The target was a thioredoxin-family protein from a Gemmatimonadaceae bacterium, possibly a single domain of a longer chain. Members of this family typically carry out thiol-disulfide chemistry.

Target sequence: MLHHLLALSLVCTDSAAGFQPIGGPHVYLTATAAPSLRELYSEGQTFEQFLSAADSKRDQWLATYKAGTVSDELVARARAIPGTWRLLVIAEDWCGDSLNTMPYLARLVEAVPNLQMRIISSKRGRKLLKAHRTSDGRAATPTVILLDDRYRESGCWVERPSELQRWFQEKKKTLSEKDLYDQKYAWYANDKGDQTVREIVEMLASAAAGHPSCGKKS

The site combined helices and loops. Target Trp94, Tyr181 and Tyr185 offered aromatic surface, and target Ala139, Ala140 and Thr141 lined a loop. Much of the rest was basic, including target Lys57, Lys123, Arg126, Lys130, Arg133 and Lys184, with acidic exceptions at target Asp97, Asp136, Glu159 and Glu177. All structures and binding effects described here were computed, not measured in a laboratory.

The starting binder was a 64-residue minibinder of three helices. It met the target mainly through its second helix, residues 31 to 41, and the loop just before it.

Starting binder sequence: MTAEELEHERLMARLERIARPYFEARGIPEDEMKQLMISFDVEPGDDEDGIIARFEDYMRRYVR

Co-folded model of the target and the binder:
Amino acid sequence: MLHHLLALSLVCTDSAAGFQPIGGPHVYLTATAAPSLRELYSEGQTFEQFLSAADSKRDQWLATYKAGTVSDELVARARAIPGTWRLLVIAEDWCGDSLNTMPYLARLVEAVPNLQMRIISSKRGRKLLKAHRTSDGRAATPTVILLDDRYRESGCWVERPSELQRWFQEKKKTLSEKDLYDQKYAWYANDKGDQTVREIVEMLASAAAGHPSCGKKS
Amino acid sequence: MTAEELEHERLMARLERIARPYFEARGIPEDEMKQLMISFDVEPGDDEDGIIARFEDYMRRYVR
């Protein structure tokens, strides 16, 4: 079945000039330094810009954001955390886990003056995704990198709330693909962003206390 | 967009063209195919045939 797959070159270790002649798709031979976290954040879209540009699942993105709320408890906890913080989000409009998490982060950010958020694509954030893998080794969206007021990485949150991720990894062993994904989306519909926002607020609090974390603690 | 980003985008499009029939035949959601492609690693010095063989093996491990 897969024997008809064409060979594709993916060279991730240098500029495109590493294996191609001058004058091909690589018009510059100099290796470009990896962008800093500040540069990546500055290039990112606000949530409003991301939502405006969304193509895949657009109606679902709009509906989730419009219905999305964050509890007064979580807003108050986030507002009480000292410092100025940025969420560098790597997300895609086609991604169901992004769709079911990022609109709730947008609502949190709207309610918390010392917290900001910007979104970059998986292409632009590829090295960050590979540096912040899931416990089973995947580079996945969404991924959230917490930045302090000097743009230093101060934590991360990867793909899914911890409860859902544990459930998913266990159930993928036995459920059909259809049932697995139907039940994942049912879980999100019941949770309504609560665990996502709670884990983000916990990450912020840990960072402010001098204990940076990347969501995976157990 | 940098030249490196353009090359990566072209490569991801090539991998998607290979993967799509595989995932469609199994009824697996399109976003899972795209997540698999994001996670796939290519090593320095890899040749094209080796990349394809590893990508096919990676797909089989991801999907039952």

The first mutant, E4K + L11F + E48P, was predicted to bind about as tightly as the baseline, which was therefore kept. Binder positions 4 and 11, in the first helix, and 48, in a loop, had no steady target contact before or after. The pose moved, and binder Glu9 lost its salt bridge with target Lys123. The mutated positions themselves offered no explanation for the result.

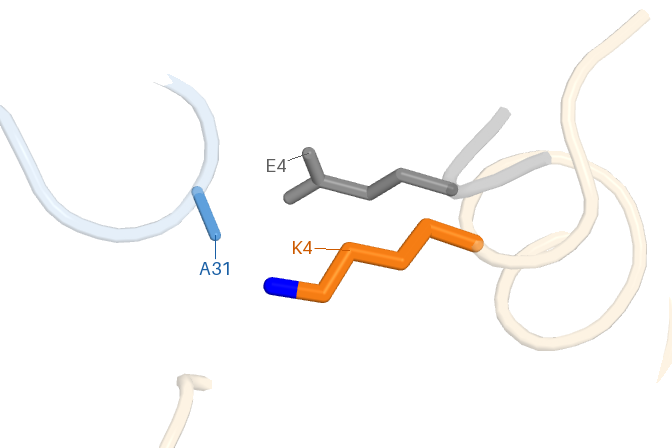
Close-up of E4K near target Ala31, with the old binder laid onto the new pose (old side chain gray, new one orange, target residues blue). These views use one predicted model apiece and draw its polar contacts as dashes; the discussion ignores those that don't recur across predictions.

R14L + E48L + E56K also ranked level with the baseline, and nothing was carried forward. These positions lay in the first helix, a loop and the third helix, all without steady target contact. In the shifted pose binder Tyr62 gained a hydrogen bond to the backbone of target Asp136, while binder Ile38 lost its packing on target Ala139. Such changes away from the interface probably had little direct influence.

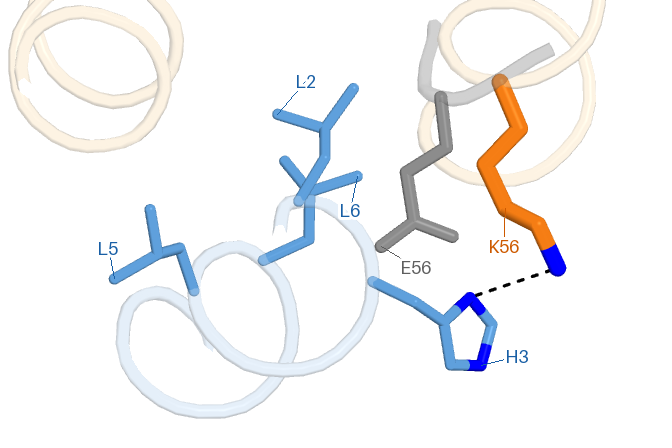
Close-up of E56K with target Leu2, His3, Leu5 and Leu6.

With K34L + V42I + A53P, the modelled interface improved, and this mutant became the baseline. Binder Lys34, in the second helix, had already rested against target Trp94, and Leu34 kept that contact. Binder Ile42 came into slight contact with target Arg126, where Val42 had made none, and position 53 in the third helix stayed clear of the target. A greasy side chain probably suited the aromatic face of target Trp94 better than a charged one, but the three mutations were not separated.

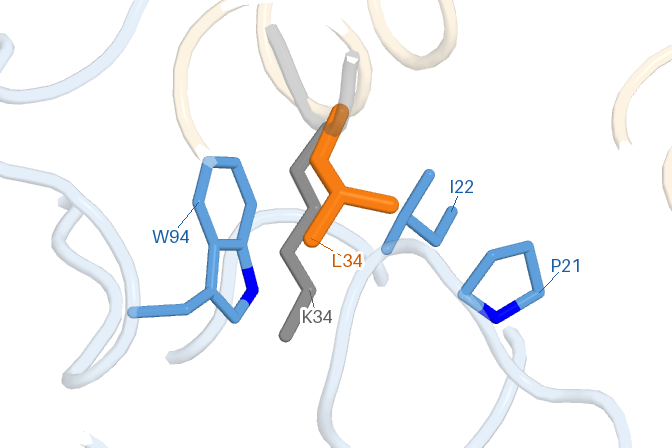
Close-up of K34L with target Pro21, Ile22 and Trp94.

E9D + D31I + L36F was predicted to bind far more weakly, so the baseline stayed. In the baseline, binder Asp31 opened the second helix with a salt bridge to target Lys57 and hydrogen bonds to target Tyr185 and the backbone of target Gly96. Binder Glu9 paired with target Lys123, and binder Leu36 only grazed target Arg138. The model found no reliable placement for the mutant, leaving no new contacts to compare. Isoleucine could not have replaced the charge and hydrogen bonds of Asp31, a likely part of the loss.

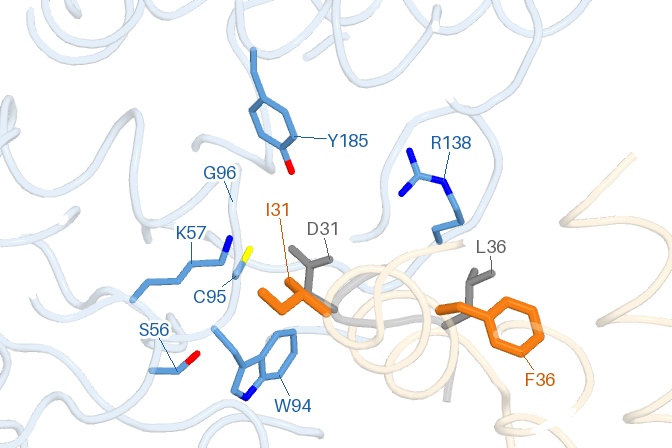
Close-up of D31I and L36F with target Ser56, Lys57, Trp94, Cys95, Gly96, Arg138 and Tyr185.

The mutant L34F + I38V + R61K ranked about the same as the baseline, which remained in place. Binder Phe34 still packed on target Trp94, as Leu34 had. Binder Val38 kept the contact with target Trp94 made by Ile38 and added target Ser122, while position 61 in the third helix touched nothing steadily. The swaps at 34 and 38 kept both side chains nonpolar, which may be why so little changed.

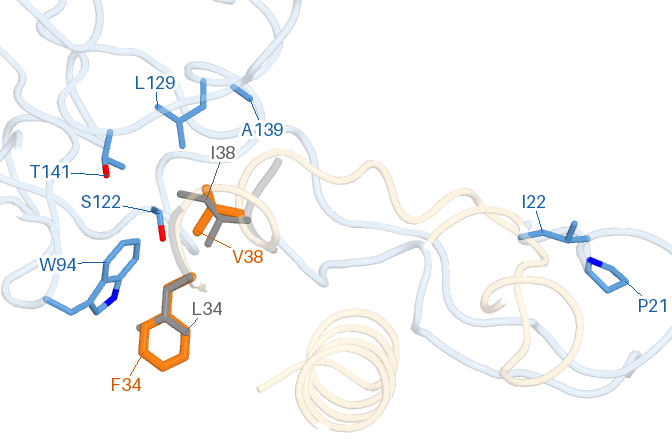
Close-up of L34F and I38V with target Pro21, Ile22, Trp94, Ser122, Leu129, Ala139 and Thr141.

E5R + D31W + Q35E was predicted to impair binding severely, and the baseline was unchanged. Binder position 5 had no steady contact. Binder Asp31 held target Lys57, Gly96 and Tyr185, and binder Gln35, one helical turn on, hydrogen-bonded both the side chain and the backbone of target Thr141 while packing on target Ala140. No trustworthy pose emerged for the mutant. Tryptophan would have removed the negative charge facing target Lys57, a plausible contributor, though the effect of Q35E could not be told apart.

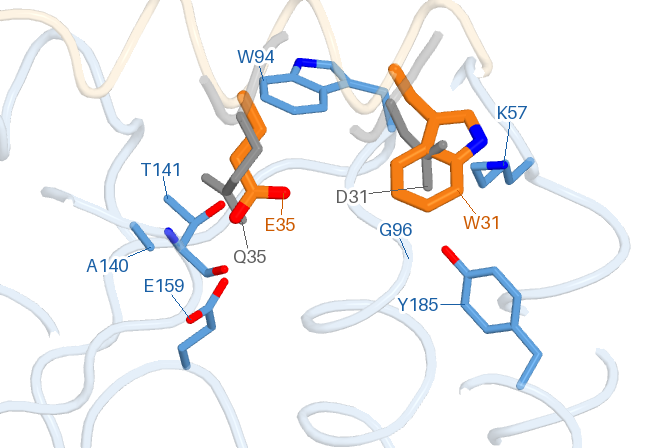
Close-up of D31W and Q35E with target Lys57, Trp94, Gly96, Ala140, Thr141, Glu159 and Tyr185.

E9M + I28L + L34F ranked worse than the baseline and was not adopted. Binder Met9 lost the salt bridge that Glu9 had made with target Lys123. In the loop before the second helix, Ile28 had packed on target Glu177 and Tyr181, but Leu28 kept only Glu177. Binder Phe34 again packed on target Trp94. The pose shifted and binder Asp31 lost its salt bridge with target Lys57, so reduced charge pairing was the likeliest reason for the decline.

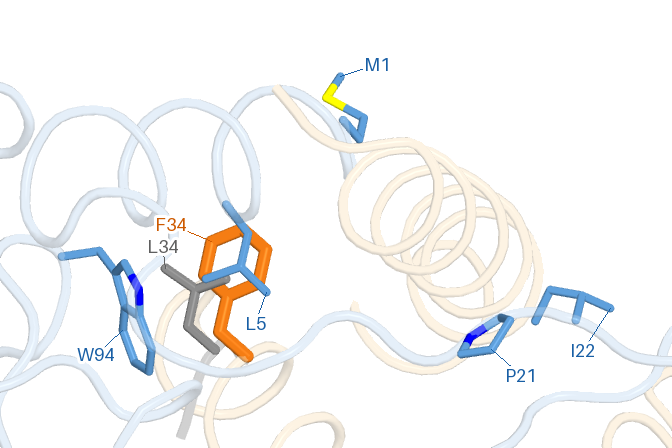
Close-up of L34F with target Met1, Leu5, Pro21, Ile22 and Trp94.

For G27K + Q35N + I38M, the modelled interface deteriorated, and the baseline was retained. Binder Gly27, in the loop, had just touched target Lys178, and Lys27 lost even that. Binder Asn35 kept a hydrogen bond to the backbone of target Thr141 and gained one to target Glu159, but gave up its packing on target Ala140 and its bond to the Thr141 side chain. Binder Met38 exchanged target Trp94 for target Ser122, Leu129, Ala140 and Thr141. The shorter Asn35 may have cost more than Met38 returned, and the Asp31 salt bridge was also lost.

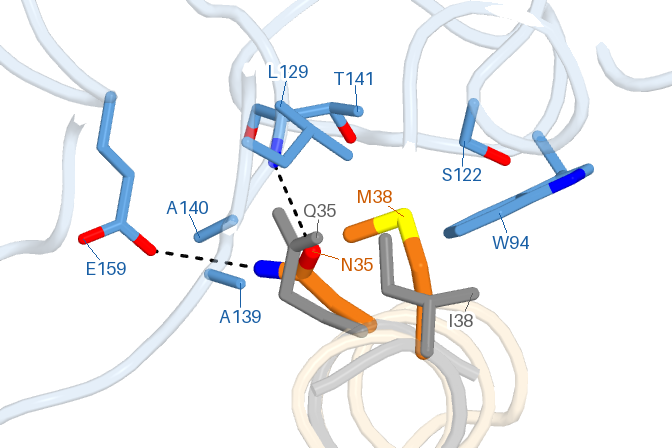
Close-up of Q35N and I38M with target Trp94, Ser122, Leu129, Ala139, Ala140, Thr141 and Glu159.

P29N + E32G + F40H was predicted to bind far more weakly, leaving the baseline as it was. Binder Pro29 had packed on target Tyr181. Binder Glu32 sat uncomfortably near the like charge of target Asp97, yet it also formed a salt bridge with target Lys184, hydrogen-bonded target Tyr185 and packed on target Tyr181. Binder Phe40 had no steady contact. The mutant's pose was unreliable. Glycine has no side chain with which to make the contacts of Glu32, which probably contributed.

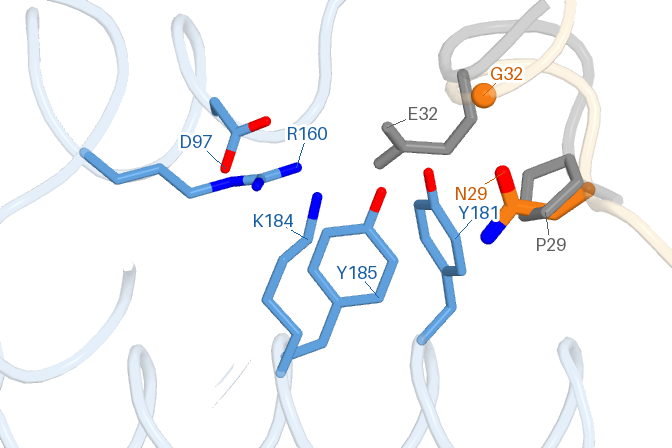
Close-up of P29N and E32G with target Asp97, Arg160, Tyr181, Lys184 and Tyr185.

A3P + I38M + E43L ranked better and became the new baseline. Binder positions 3 and 43, near the start of the first helix and the end of the second, lacked steady target contact before and after. Binder Met38 kept the packing of Ile38 on target Trp94 and extended it to target Ser122, Leu129, Ala140 and Thr141; its backbone also hydrogen-bonded target Arg126. The longer, flexible methionine probably filled this patch better, here with Gln35 intact, although the other two mutations may have helped.

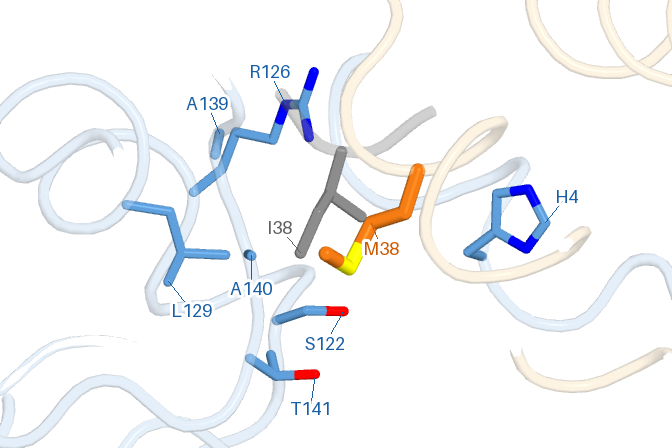
Close-up of I38M with target His4, Ser122, Arg126, Leu129, Ala139, Ala140 and Thr141.

H8K + E32V + R64Y was predicted to impair binding severely, and the baseline stood. Position 8, in the first helix, made no steady contact either way. Binder Glu32 had bridged target Arg160 and Lys184 and hydrogen-bonded target Tyr185; Val32 kept only its packing on target Tyr181. At the chain's end, Arg64 had hydrogen-bonded the backbones of target Lys172 and Leu175 through its side chain and target Glu177 through its own backbone, whereas Tyr64 made only slight contacts. The loss of charged and polar contacts at 32 and 64 fits the result.

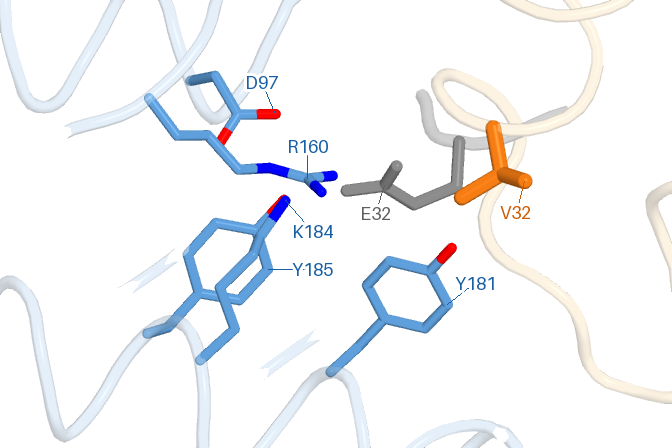
Close-up of E32V with target Asp97, Arg160, Tyr181, Lys184 and Tyr185.

E5M + E16D + R26E ranked far worse than the baseline, which was kept. Binder positions 5 and 16, in the first helix, had no steady contacts, but Arg26 at the end of that helix packed on target Glu177. The mutant had no dependable pose. Glu26 would have placed a negative charge near the negative target Glu177, a likely source of repulsion.

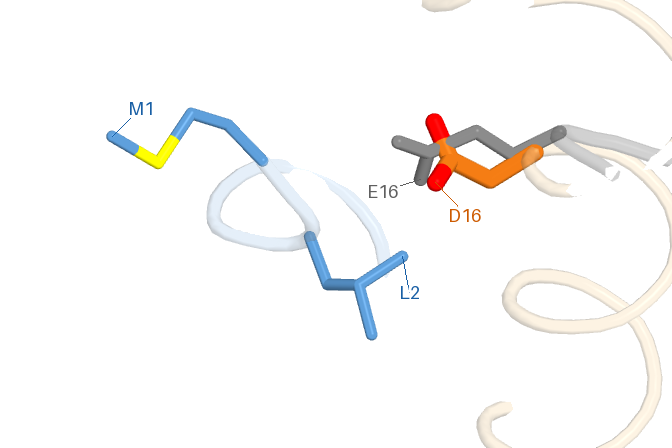
Close-up of E16D with target Met1 and Leu2, with the variant laid onto the earlier design's pose.

A13V + G27D + L34H was predicted to bind far more weakly and was not carried forward. Binder Val13 made slight contact with target Leu6, and Asp27 touched target Lys178 as lightly as Gly27 had. Binder His34 kept target Trp94 and added target Leu5, while the backbone bond from Met38 to target Arg126 disappeared. Histidine is more polar than leucine, but the contacts did not account for so large a drop.

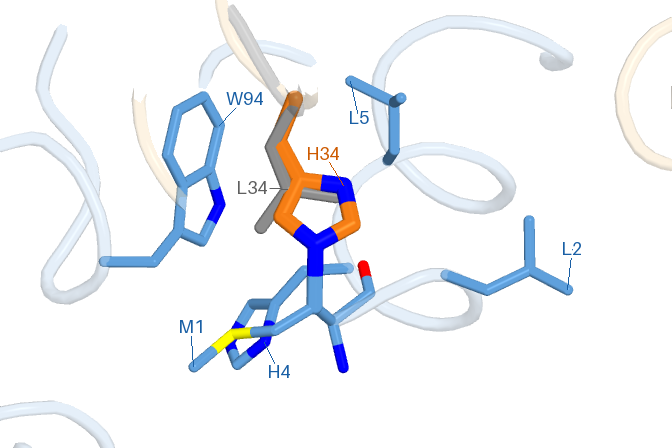
Close-up of L34H with target Met1, Leu2, His4, Leu5 and Trp94.

With H8F + L34K + M38I, the modelled interface deteriorated, and the baseline did not change. Binder Phe8 gained packing on target Arg126, and Lys34 still lay against target Trp94. Binder Ile38 kept target Trp94 and Ser122 and met target Ala139, but lost the reach of Met38 to target Leu129, Ala140 and Thr141. The Asp31 salt bridge with target Lys57 also went. Less nonpolar contact at 38 and a charged side chain at 34 were both plausible causes.

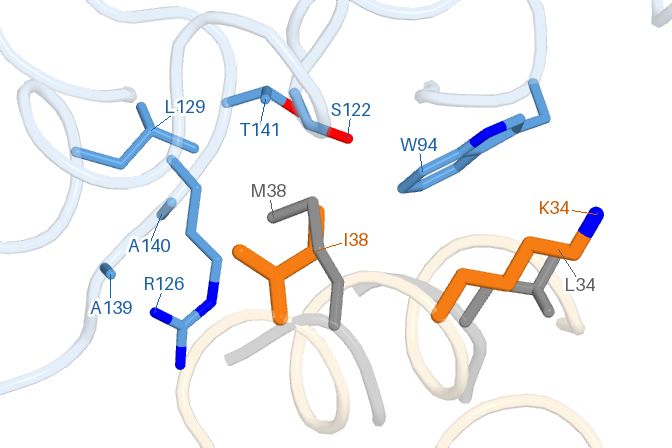
Close-up of L34K and M38I with target Trp94, Ser122, Arg126, Leu129, Ala139, Ala140 and Thr141.

E16R + R26E + M38N ranked far worse, so the baseline held. Position 16 had no steady target contact, Arg26 packed on target Glu177, and Met38 covered the patch from target Trp94 to Thr141. The model gave no credible pose for the mutant. Polar Asn38 was probably a poor match for that largely nonpolar patch, while R26E again brought like charges together; their shares could not be separated.

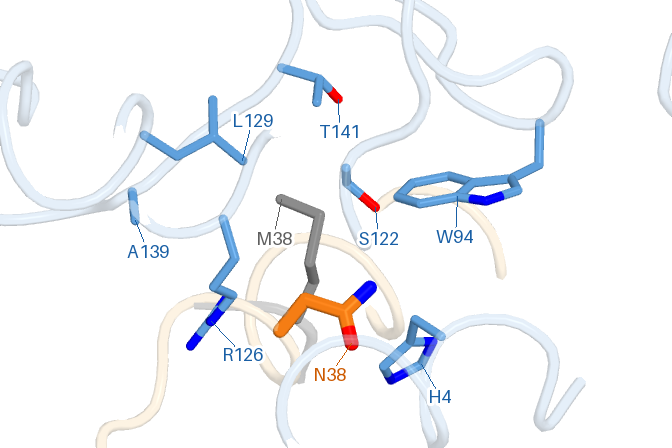
Close-up of M38N with target His4, Trp94, Ser122, Arg126, Leu129, Ala139 and Thr141, with the variant laid onto the earlier design's pose.

H8F + Q35N + M38I was predicted to bind more weakly than the baseline, which stayed in use. Binder Phe8 packed on target Arg126, and Asn35 retained the listed contacts of Gln35 with target Trp94, Ala140 and Thr141. Binder Ile38 again lost target Leu129, Ala140 and Thr141. Asp31 lost its contacts with target Lys57, and Glu32 its hydrogen bond to target Tyr185. The smaller nonpolar footprint at 38 probably mattered, alongside these losses.

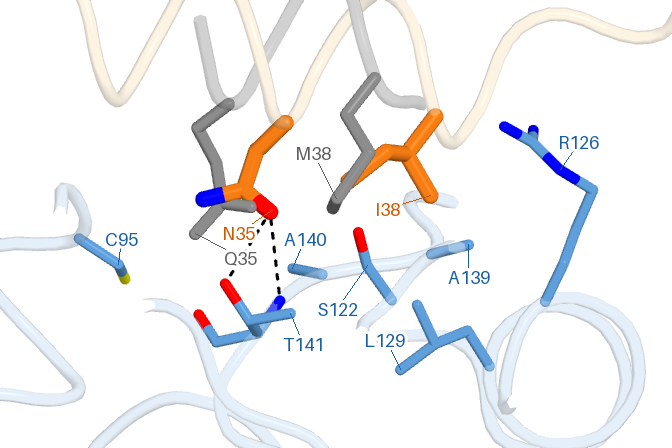
Close-up of Q35N and M38I with target Cys95, Ser122, Arg126, Leu129, Ala139, Ala140 and Thr141.

A13S + R26F + S39V was predicted to impair binding severely, and the baseline was retained. Position 13 had no steady contact. Arg26 packed on target Glu177, and Ser39, in the second helix, packed on target Arg138 and Ala139 and hydrogen-bonded the backbone of Ala139. No reliable pose was found. Phenylalanine lacks the positive charge of Arg26, and valine cannot make the side-chain hydrogen bond of Ser39; either could have contributed.

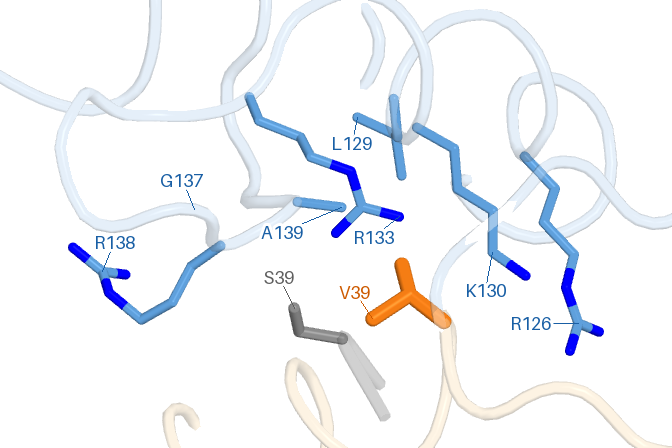
Close-up of S39V with target Arg126, Leu129, Lys130, Arg133, Gly137, Arg138 and Ala139.

I18M + P44W + M59L ranked better and replaced the baseline. Binder positions 18, 44 and 59, one in each helix, had no steady target contact before or after. Elsewhere, Ile42 packed on target Arg126 and Leu129, and the backbone of Asp41 hydrogen-bonded target Arg126. In exchange, Asp31 lost its salt bridge with target Lys57. The mutated residues' own contacts did not explain the gain; any effect was presumably indirect.

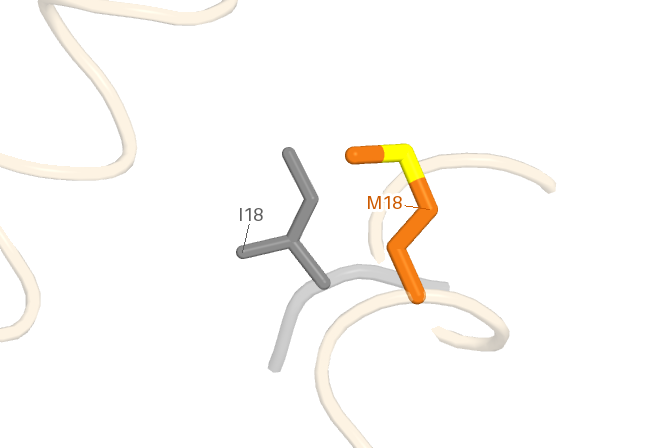
Close-up of I18M, with no target residue near enough to be drawn.

That mutant was the best design overall, ranked far better than the starting binder, with a confidently predicted interface. It carried K34L, V42I, A53P, A3P, I38M, E43L, I18M, P44W and M59L. Its Asp41 and Asp46 formed salt bridges with target Arg126, and its Leu43 packed on target Lys130, Arg133, Arg138 and Ala139.

Final binder sequence: MTPEELEHERLMARLERMARPYFEARGIPEDEMLQLMMSFDILWGDDEDGIIPRFEDYLRRYVR

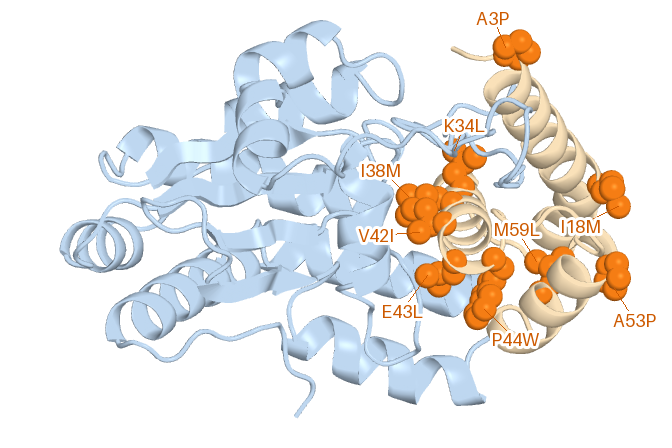
The whole final complex, with the target in pale blue, the binder in pale orange and the side chains that differ from the start as orange spheres.

Taken together, the predictions favored a binder whose second helix carried most of the interface. Position 34 appeared to want a nonpolar side chain against target Trp94: leucine was the variant retained, phenylalanine ranked level once and worse once in different company, and mutants with histidine or a return to lysine ranked worse. Position 38 favored methionine, provided its neighbors were sound; isoleucine covered less of the patch, and asparagine was best avoided.

Around this core, the predictions favored polar and charged side chains. They supported aspartate at 31 for target Gly96 and Tyr185, glutamate at 32 for target Arg160, Lys184 and Tyr185, glutamine at 35 for target Thr141, and serine at 39 for the backbone of target Ala139. Every mutant that changed one of these ranked worse, usually by a wide margin, though always with other mutations present. Arginine at 26, beside target Glu177, followed the same pattern, and a negative charge there looked especially unwise. Ile28 and Pro29 were also worth keeping for their packing on target Tyr181, with less certainty.

Mutations away from the contact surface were harder to judge. Some accompanied gains and others changed nothing, so the predictions supported testing them singly before crediting any one of them.